# Fitting a small helical binder to ribonuclease VapC

This site on ribonuclease VapC from Microthrix mixes exposed leucines with arginines and acidic side chains. A binder must cover the greasy surface while giving nearby polar groups either a partner or access to water.

Target sequence: MTIVVDANVVIAVLNPNHLFHEAALERCLRDGQPLIQGITRAEALIHPTRSGQLDDADAELRRLGFTTEPLDNAVADRARQLRADHGNKNFPMVDAVVVAFGAERNLPVVTCDAKWPAIDDVEVEVLSADSAVG

Starting binder, 68 residues: MTEEEKRERFLAELPYHERVMRLFNERKDAELAAAGSEEERARINEDYREKYRLNSEYFKRKAREILQ

Structure prediction before any mutation:
Amino acid sequence: MTIVVDANVVIAVLNPNHLFHEAALERCLRDGQPLIQGITRAEALIHPTRSGQLDDADAELRRLGFTTEPLDNAVADRARQLRADHGNKNFPMVDAVVVAFGAERNLPVVTCDAKWPAIDDVEVEVLSADSAVG
Amino acid sequence: MTEEEKRERFLAELPYHERVMRLFNERKDAELAAAGSEEERARINEDYREKYRLNSEYFKRKAREILQ
């Protein structure tokens, strides 16, 4: 089943020492098929860019099966509306895009740590670092 | 980088690669169990053949980069 993935989940996948690494890897590879917005991909790749590891990180996302969609106007307009309705400093535009993307595609959104407002038309799944208790 | 350091980095990559392949196998098995036709099963097997090929090529490239 396709899932929309937040940048913090992508970062967790790419970093084997991340607290959420194993949970993120299982959720994206075994229990789903990861889909990300272009802006989410960009956010997750900032550190690899700074450290000269962009090509490796990009190749790793590709071999792990991550797919990227560009931002379209339907998602952008929905993100604008969500941001306007939930004028909360803990809900920046980049997060609103992730949530809007899930809502527009009728796909669950997976994140490591959501401090987002409750939004009725999208399912948000927050990962647990204790995935070994499976 | 010393030869021992190269070996250590390469050996650290093996458990990670094995974990990735195990997770893909588990997903493939679940997809096959849920498939409703032989045509869908054939498509699933073909898709995972491509994933295995990409992951094998990625691992071989990574090994060359570490061990050079």
């Amino acid at each position: 089943m396709t899932i929309v993935v937040d940048a913090n989940v992508v970062i967790a996948v790419l970093n084997p020492n991340h607290l959420f690494h194993e949970a993120a890897l299982e959720r994206c590879l075994r229990d789903g098929q990861p889909l990300i917005q272009g802006i989410t991909r960009a956010e997750a790749l900032i550190h690899p860019t700074r450290s000269g590891q962009l090509d490796d990180a990009d190749a790793e996302l590709r071999r792990l099966g991550f797919t990227t969609e560009p931002l379209d106007n339907a998602v952008a307009d929905r993100a604008r509306q969500l941001r306007a309705d939930h004028g909360n400093k803990n809900f920046p535009m980049v997060d609103a895009v992730v949530v809007a993307f899930g809502a527009e595609r009728n796909l669950p959104v997976v994140t490591c740590d959501a401090k987002w407002p409750a939004i009725d038309d999208v399912e948000v799944e927050v990962l647990s670092a204790d995935s070994a208790v499976g | 980088m010393t030869e021992e350091e190269k070996r250590e980095r390469f050996l650290a990559e093996l458990p990670y690669h094995e974990r990735v392949m195990r997770l893909f196998n588990e997903r493939k098995d679940a997809e096959l169990a849920a498939a409703g036709s032989e045509e869908e099963r054939a498509r699933i097997n073909e898709d995972y053949r491509e994933k295995y090929r990409l992951n094998s090529e990625y691992f071989k490239r990574k090994a060359r980069e570490i061990l050079q």

All structures and binding effects here are computed, and none is measured. Replacements are always in the binder, and each trial builds on and is compared with the current lead, the best design so far.

## Trial 1

Binder Phe24 rests against target Leu29 and Leu64, and binder Glu26 pairs with target Arg30. Does predicted binding rise after Phe24 to His and Glu26 to Thr?

Result: No, it falls. His24 only grazes the target and Thr26 finds no lasting partner. Lost leucine cover, the lost salt bridge or both may be responsible.

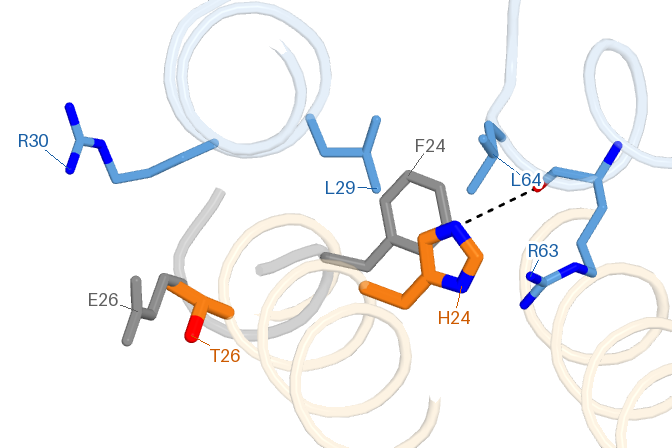
Phe24 to His and Glu26 to Thr near target Leu29, Arg30 and Leu64, with old side chains gray, new ones orange and target residues blue. The close-ups each come from a single predicted structure, whose polar contacts are dashed; some don't hold up in repeat predictions, and the text doesn't count them.

## Trial 2

Binder His17 brushes target Arg63, while binder Val20, Glu26 and Tyr58 meet target Leu64, Arg30 and Glu60, respectively. Do His17 to Ser, Val20 to Leu, Glu26 to Arg and Tyr58 to Lys improve modelled binding?

Result: No, they make it far worse, and no reliable pose emerges. Added positive charge near the target's arginines is one possible cause.

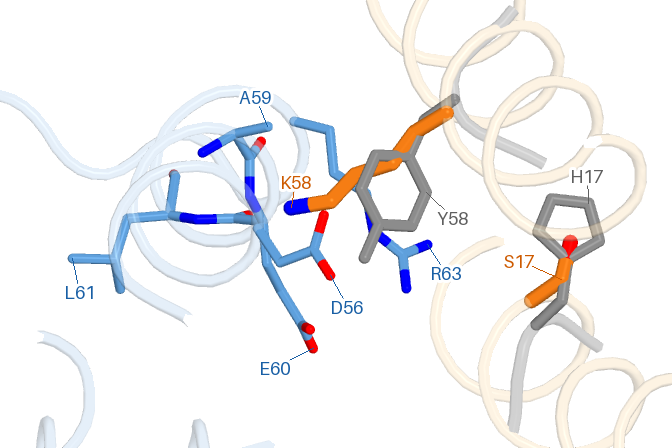
Tyr58 to Lys and His17 to Ser, overlaid on the earlier pose near target Glu60 and Arg63.

## Trial 3

Binder Tyr16 lies against target His21, Leu25 and Glu60, hydrogen bonding to the last. Would Tyr16 to Gln be expected to bind more weakly or more strongly?

Result: Far more weakly, with no dependable placement predicted. Glutamine probably cannot match the ring's reach and packing in this setting.

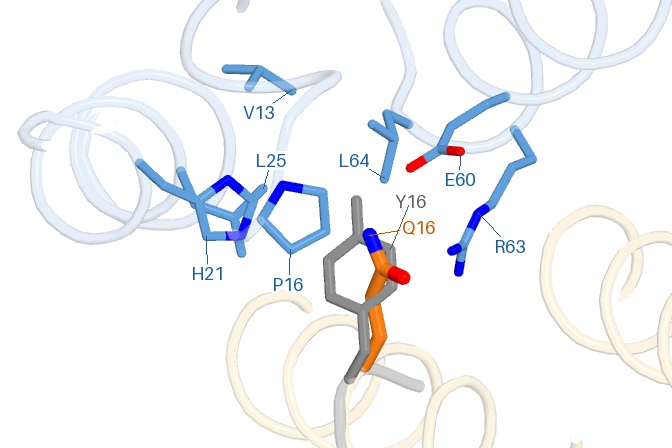
Tyr16 to Gln, overlaid on the earlier pose near target His21, Leu25 and Glu60.

## Trial 4

Lys51, on the binder's second helix, has no lasting target contact. Is Lys51 to Phe predicted to make the binder stickier?

Result: Yes, and this becomes the current lead. The ring settles against target Arg63, Leu64 and Gly65. Burying that surface plausibly outweighs some packing lost by binder Tyr16 and Arg19.

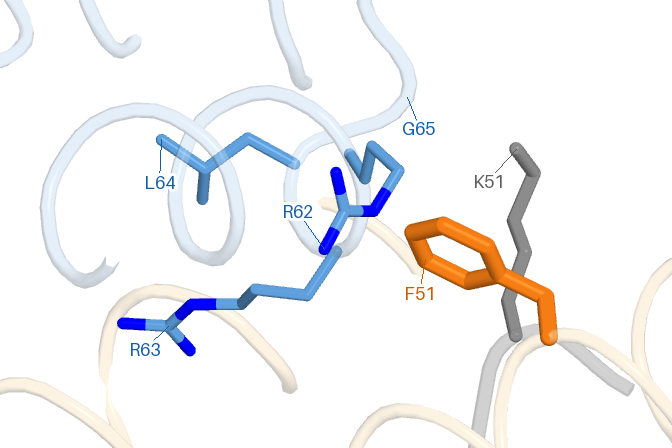
Lys51 to Phe beside target Arg63, Leu64 and Gly65.

## Trial 5

Binder Tyr16 still bonds to target Glu60, and binder Arg27 to the backbone of target Leu29 and Gly32. Does computed binding rise after Tyr16 to Ser and Arg27 to Ser?

Result: No, it falls. The binder docks differently, with Ser16 grazing target Asn73 and Ser27 meeting target Arg80. Shortening both side chains may loosen the original arrangement.

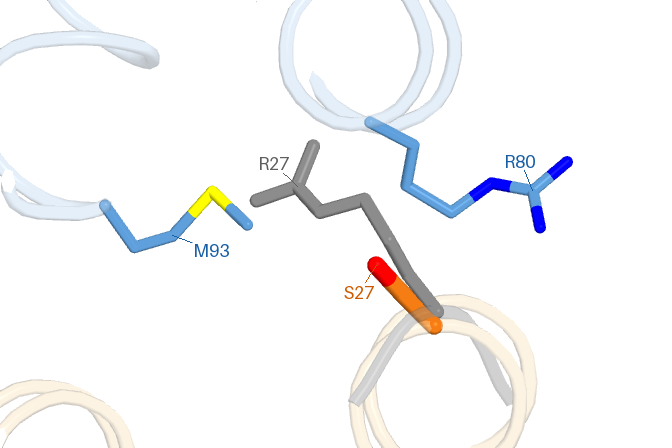
Arg27 to Ser near target Arg80 and Met93, with the old binder overlaid on the new pose.

## Trial 6

With Phe51 installed, binder Tyr16 still covers target His21 and Leu25. Does Tyr16 to Gln improve predicted binding in this background?

Result: No, it is far worse, and the pose is uncertain. Phe51 apparently cannot compensate for losing the tyrosine.

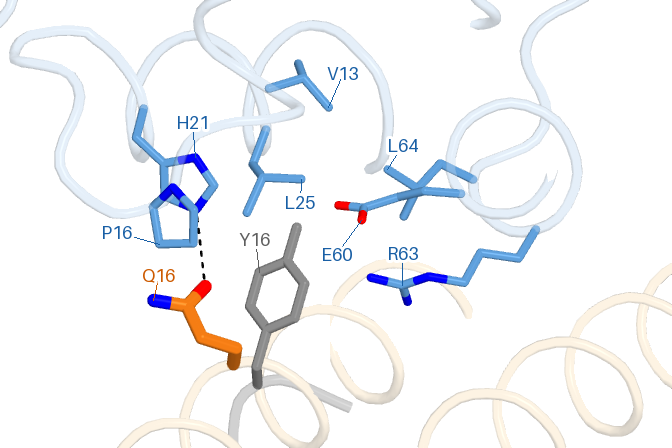
Tyr16 to Gln near target His21, Leu25 and Glu60.

## Trial 7

Binder Tyr16 and Phe24 together cover target Leu25, Leu29 and Leu64. Would Tyr16 to Gln with Phe24 to His make predicted binding weaker or stronger?

Result: Much weaker, with no clear docking position. Two more polar side chains may cover these leucines poorly in this background.

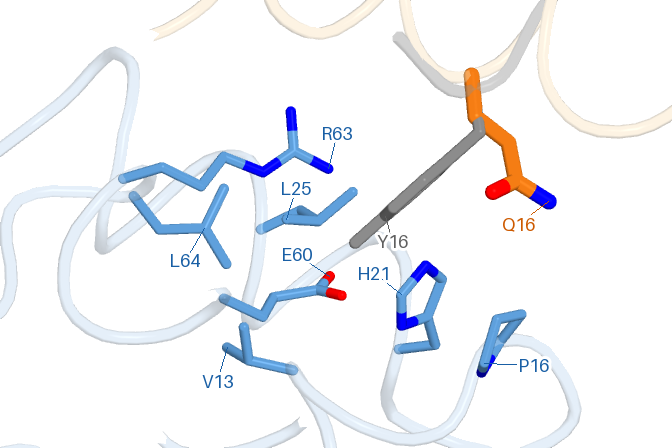
Tyr16 to Gln, overlaid on the earlier pose near target His21 and Leu25.

## Trial 8

Binder Phe24 and Arg27 touch target Leu29. Binder Arg61 skims target Asp56, with which binder Lys62 pairs. Are Phe24 to Ile, Arg27 to Glu, Arg61 to Gln and Lys62 to Ala expected to make the binder stickier?

Result: No, far less sticky in the model, with no trustworthy pose. Removing positive charge opposite target Asp56 may contribute.

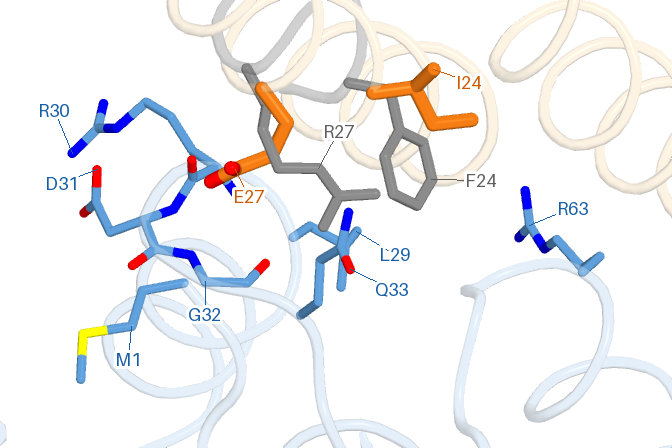
Arg27 to Glu and Phe24 to Ile, overlaid on the earlier pose near target Leu29 and Arg30.

## Trial 9

Binder Tyr16, Phe24 and Phe51 touch target Leu25, Leu29 and Leu64, respectively, while binder Glu31 has no steady partner. Does predicted binding rise after Tyr16 to Gln, Phe24 to His, Glu31 to Leu and Phe51 to Leu?

Result: Yes, it rises, and all four enter the current lead. Gln16 hydrogen bonds to target His21. His24 covers target Leu29 and Leu64 and bonds to the backbone of target Arg63. Leu51 makes only glancing contact, and Leu31 none that lasts.

The first two replacements fare badly in trial 7, so Leu31, Leu51 or both make the difference. Perhaps a smaller residue at 51 lets His24 settle against the backbone.

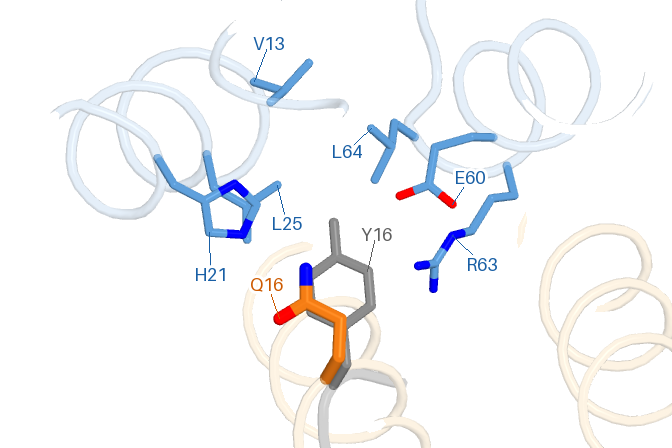
Tyr16 to Gln beside target His21 and Leu25.

## Trial 10

Binder Arg19 leans on target Leu25, and binder Arg61 forms a salt bridge with target Asp56. Do Arg19 to His and Arg61 to Phe help the modelled binder stick?

Result: No, predicted binding is far worse. His19 hydrogen bonds to target Glu22, but Phe61 hardly reaches target Asp56. The missing charge pair is a likely cost.

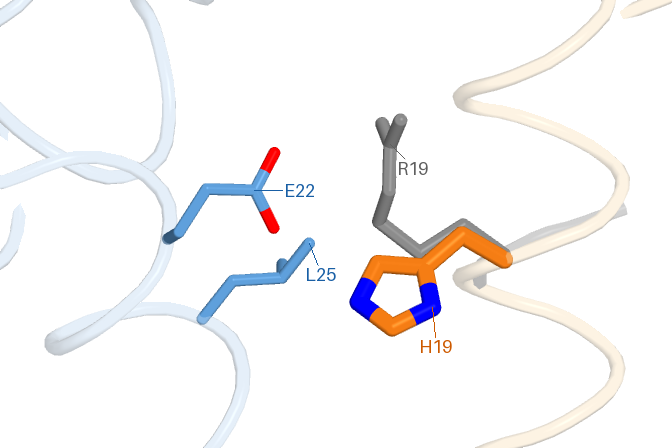
Arg19 to His beside target Glu22 and Leu25.

## Trial 11

Pro15 and Glu18, on the binder's first helix, make no sustained target contact. Would Pro15 to Asn with Glu18 to Gln leave computed binding weaker or stronger?

Result: Stronger, and both join the current lead. Neither new residue engages the target, so contacts do not explain the gain. Removing proline or a negative charge might act indirectly.

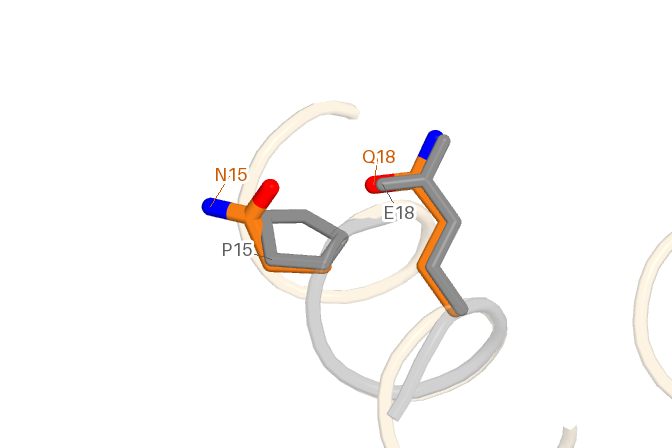
Pro15 to Asn and Glu18 to Gln, with no target residue close enough to draw.

## Trial 12

Binder Glu13 grazes target Arg63, and binder Val20 packs there. Binder Glu26 and Tyr58 bond to target Arg30 and Glu60, respectively. Are Glu13 to Leu, Val20 to Ala, Glu26 to Asp and Tyr58 to Phe predicted to tighten binding?

Result: No, it weakens greatly and the pose is unresolved. Modest changes may add up: alanine fills less space, aspartate has less reach, and phenylalanine lacks the bonding hydroxyl.

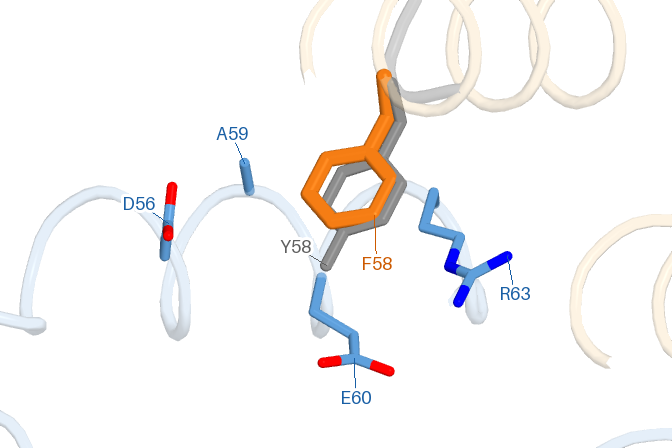
Tyr58 to Phe, overlaid on the earlier pose near target Ala59, Glu60 and Arg63.

## Trial 13

Binder His24 and Asn55 hydrogen bond to target Arg63, while binder Glu26 and Arg27 contact target Arg30. Does predicted binding rise after His24 to Val, Glu26 to Asp, Arg27 to Val and Asn55 to Lys?

Result: No, it falls steeply, leaving no credible placement. Valine cannot make histidine's hydrogen bond, and Lys55 may repel target Arg63.

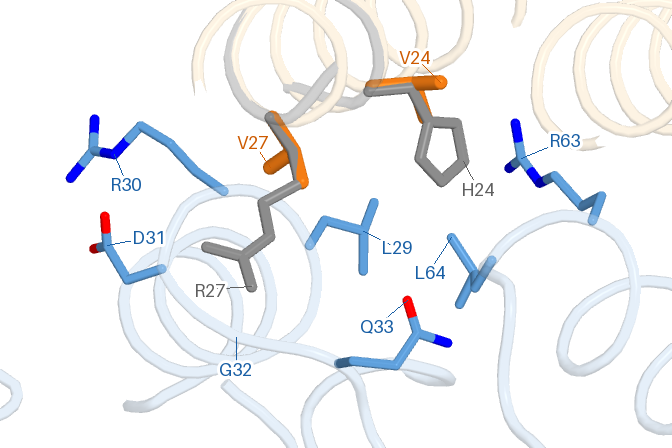
Arg27 to Val and His24 to Val, overlaid on the earlier pose near target Leu29, Arg30 and Arg63.

## Trial 14

Binder Glu13 merely brushes target Arg63, whereas binder Asn55 bonds to both its backbone and side chain. Do Glu13 to Pro and Asn55 to Leu improve modelled binding?

Result: No, they make it much worse, and docking is uncertain. Leucine cannot supply those bonds, and proline may distort the first helix.

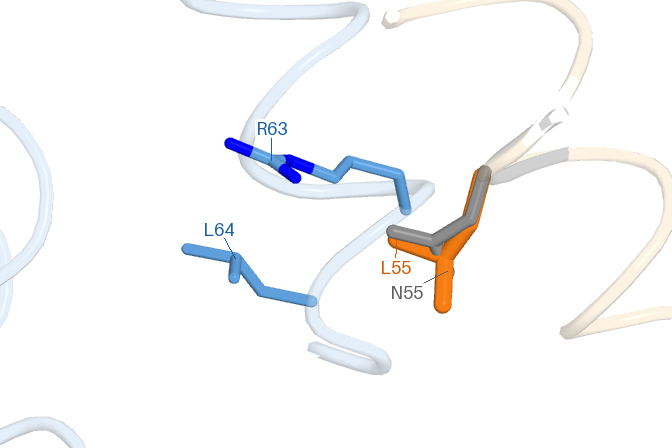
Asn55 to Leu, overlaid on the earlier pose near target Arg63 and Leu64.

## Trial 15

Binder Gln16, Asn55 and Arg61 pair with target His21, Arg63 and Asp56, respectively, and binder Leu51 skims target Gly65. Would Gln16 to Ser, Leu51 to Asn, Asn55 to His and Arg61 to Lys weaken or strengthen predicted binding?

Result: They weaken it sharply, with no settled pose. These polar contacts probably depend on side-chain length and shape.

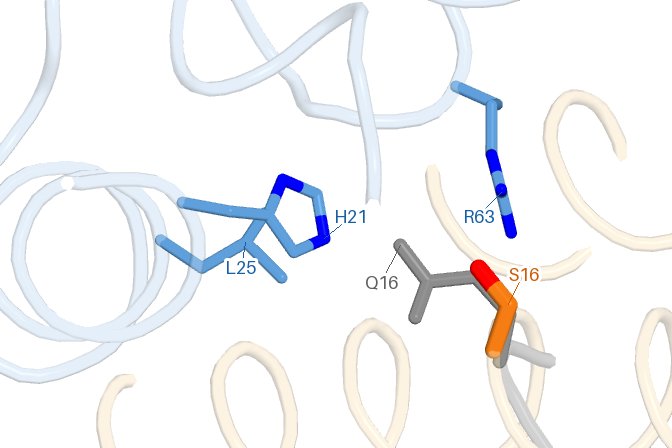
Gln16 to Ser, overlaid on the earlier pose near target His21 and Leu25.

## Trial 16

Binder Arg27 lies along target Arg30 and Gly32, and binder Arg61 pairs with target Asp56. Are Arg27 to Ile and Arg61 to Tyr expected to make the binder stickier?

Result: No, far less sticky in the model, which cannot place it reliably. As in trial 10, a ring at 61 cannot keep the salt bridge, though neither trial isolates that effect.

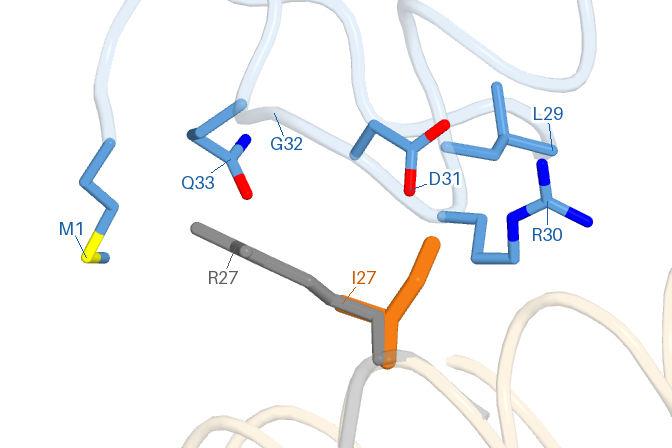
Arg27 to Ile, overlaid on the earlier pose near target Arg30 and Gly32.

## Trial 17

Binder Arg19 pairs with target Glu22, binder His24 and Leu54 touch target Arg63, and binder Leu31 lacks steady contact. Does computed binding rise after Arg19 to Gln, His24 to Asp, Leu31 to Ile and Leu54 to Met?

Result: No, it drops heavily, without a convincing pose. Burying aspartate against the target's leucines is probably costly, as is losing a salt bridge.

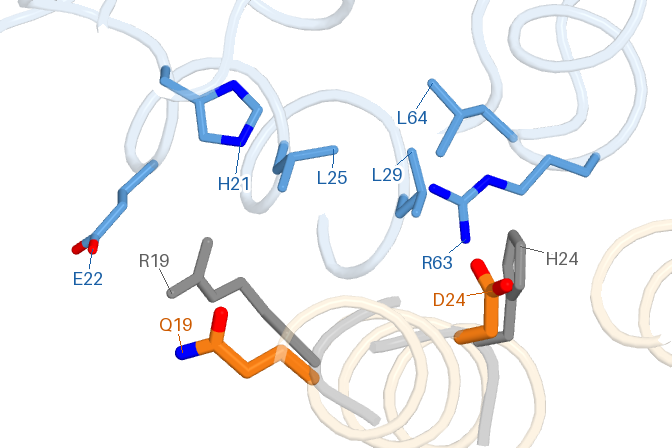
His24 to Asp and Arg19 to Gln, overlaid on the earlier pose near target Glu22, Leu29 and Leu64.

## Trial 18

Binder Arg19 and Lys62 pair with target Glu22 and Asp56, while binder Arg27 and Leu54 rest on target arginines. Do Arg19 to Met, Arg27 to Leu, Leu54 to Met and Lys62 to Arg improve predicted binding?

Result: No, it becomes far worse, and no firm pose appears. Losing the charge opposite target Glu22 may be part of the reason.

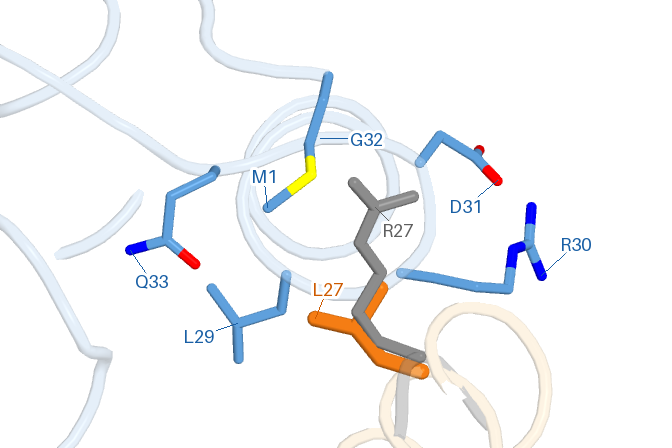
Arg27 to Leu, overlaid on the earlier pose near target Arg30 and Gly32.

## Trial 19

Binder Arg27 rests against target Arg30 and Gly32. Would Arg27 to Ser alone make predicted binding weaker or stronger?

Result: Probably neither; it is roughly equal, and the current lead keeps arginine. Ser27 hydrogen bonds to the backbone of target Leu29, Arg30 and Gly32, possibly offsetting packing lost around target Arg30.

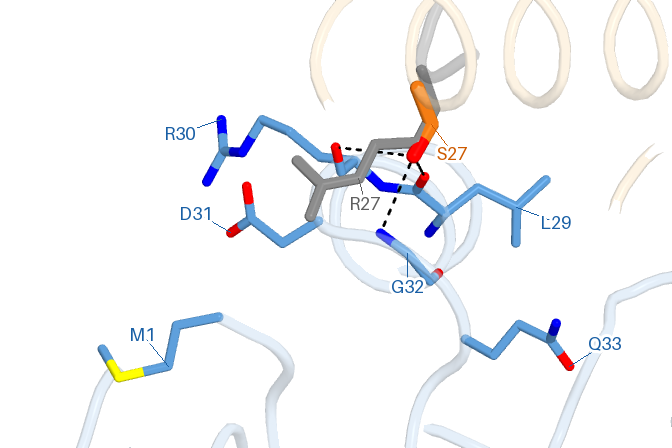
Arg27 to Ser beside target Leu29, Arg30 and Gly32.

## What this target wants

The best design comes from trial 11 and is predicted to bind far better than the start. It carries Pro15 to Asn, Tyr16 to Gln, Glu18 to Gln, Phe24 to His, Glu31 to Leu and Lys51 to Leu.

Final sequence: MTEEEKRERFLAELNQHQRVMRLHNERKDALLAAAGSEEERARINEDYRELYRLNSEYFKRKAREILQ

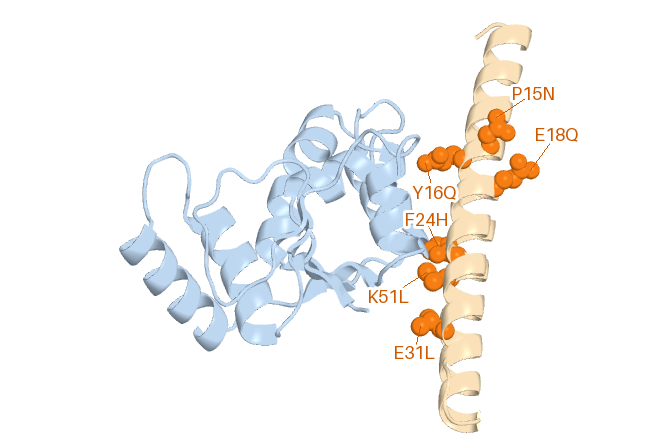
The final complex, with the target pale blue, the binder pale orange and side chains that differ from the start as orange spheres.

The predictions favor a nonpolar center, with binder Val20 and Leu23 against the target's leucines and binder Leu54 along target Arg62 and Arg63. Around it they favor well-placed hydrogen bonds: binder His24 and Asn55 to target Arg63, binder Gln16 to target His21, and binder Tyr58 to target Glu60. Complementary charges complete the interface, with binder Arg19 facing target Glu22, binder Glu26 facing target Arg30, and binder Arg61 and Lys62 facing target Asp56. Binder position 27 accepts arginine or serine.

The predictions discourage removing those charge pairs, replacing Asn55, or putting an acid at 24 or a greasy side chain at 27, although this evidence comes from grouped replacements. They also discourage copying Gln16 and His24 out of context, since that pair is favored only in designs that also carry Leu31 and Leu51.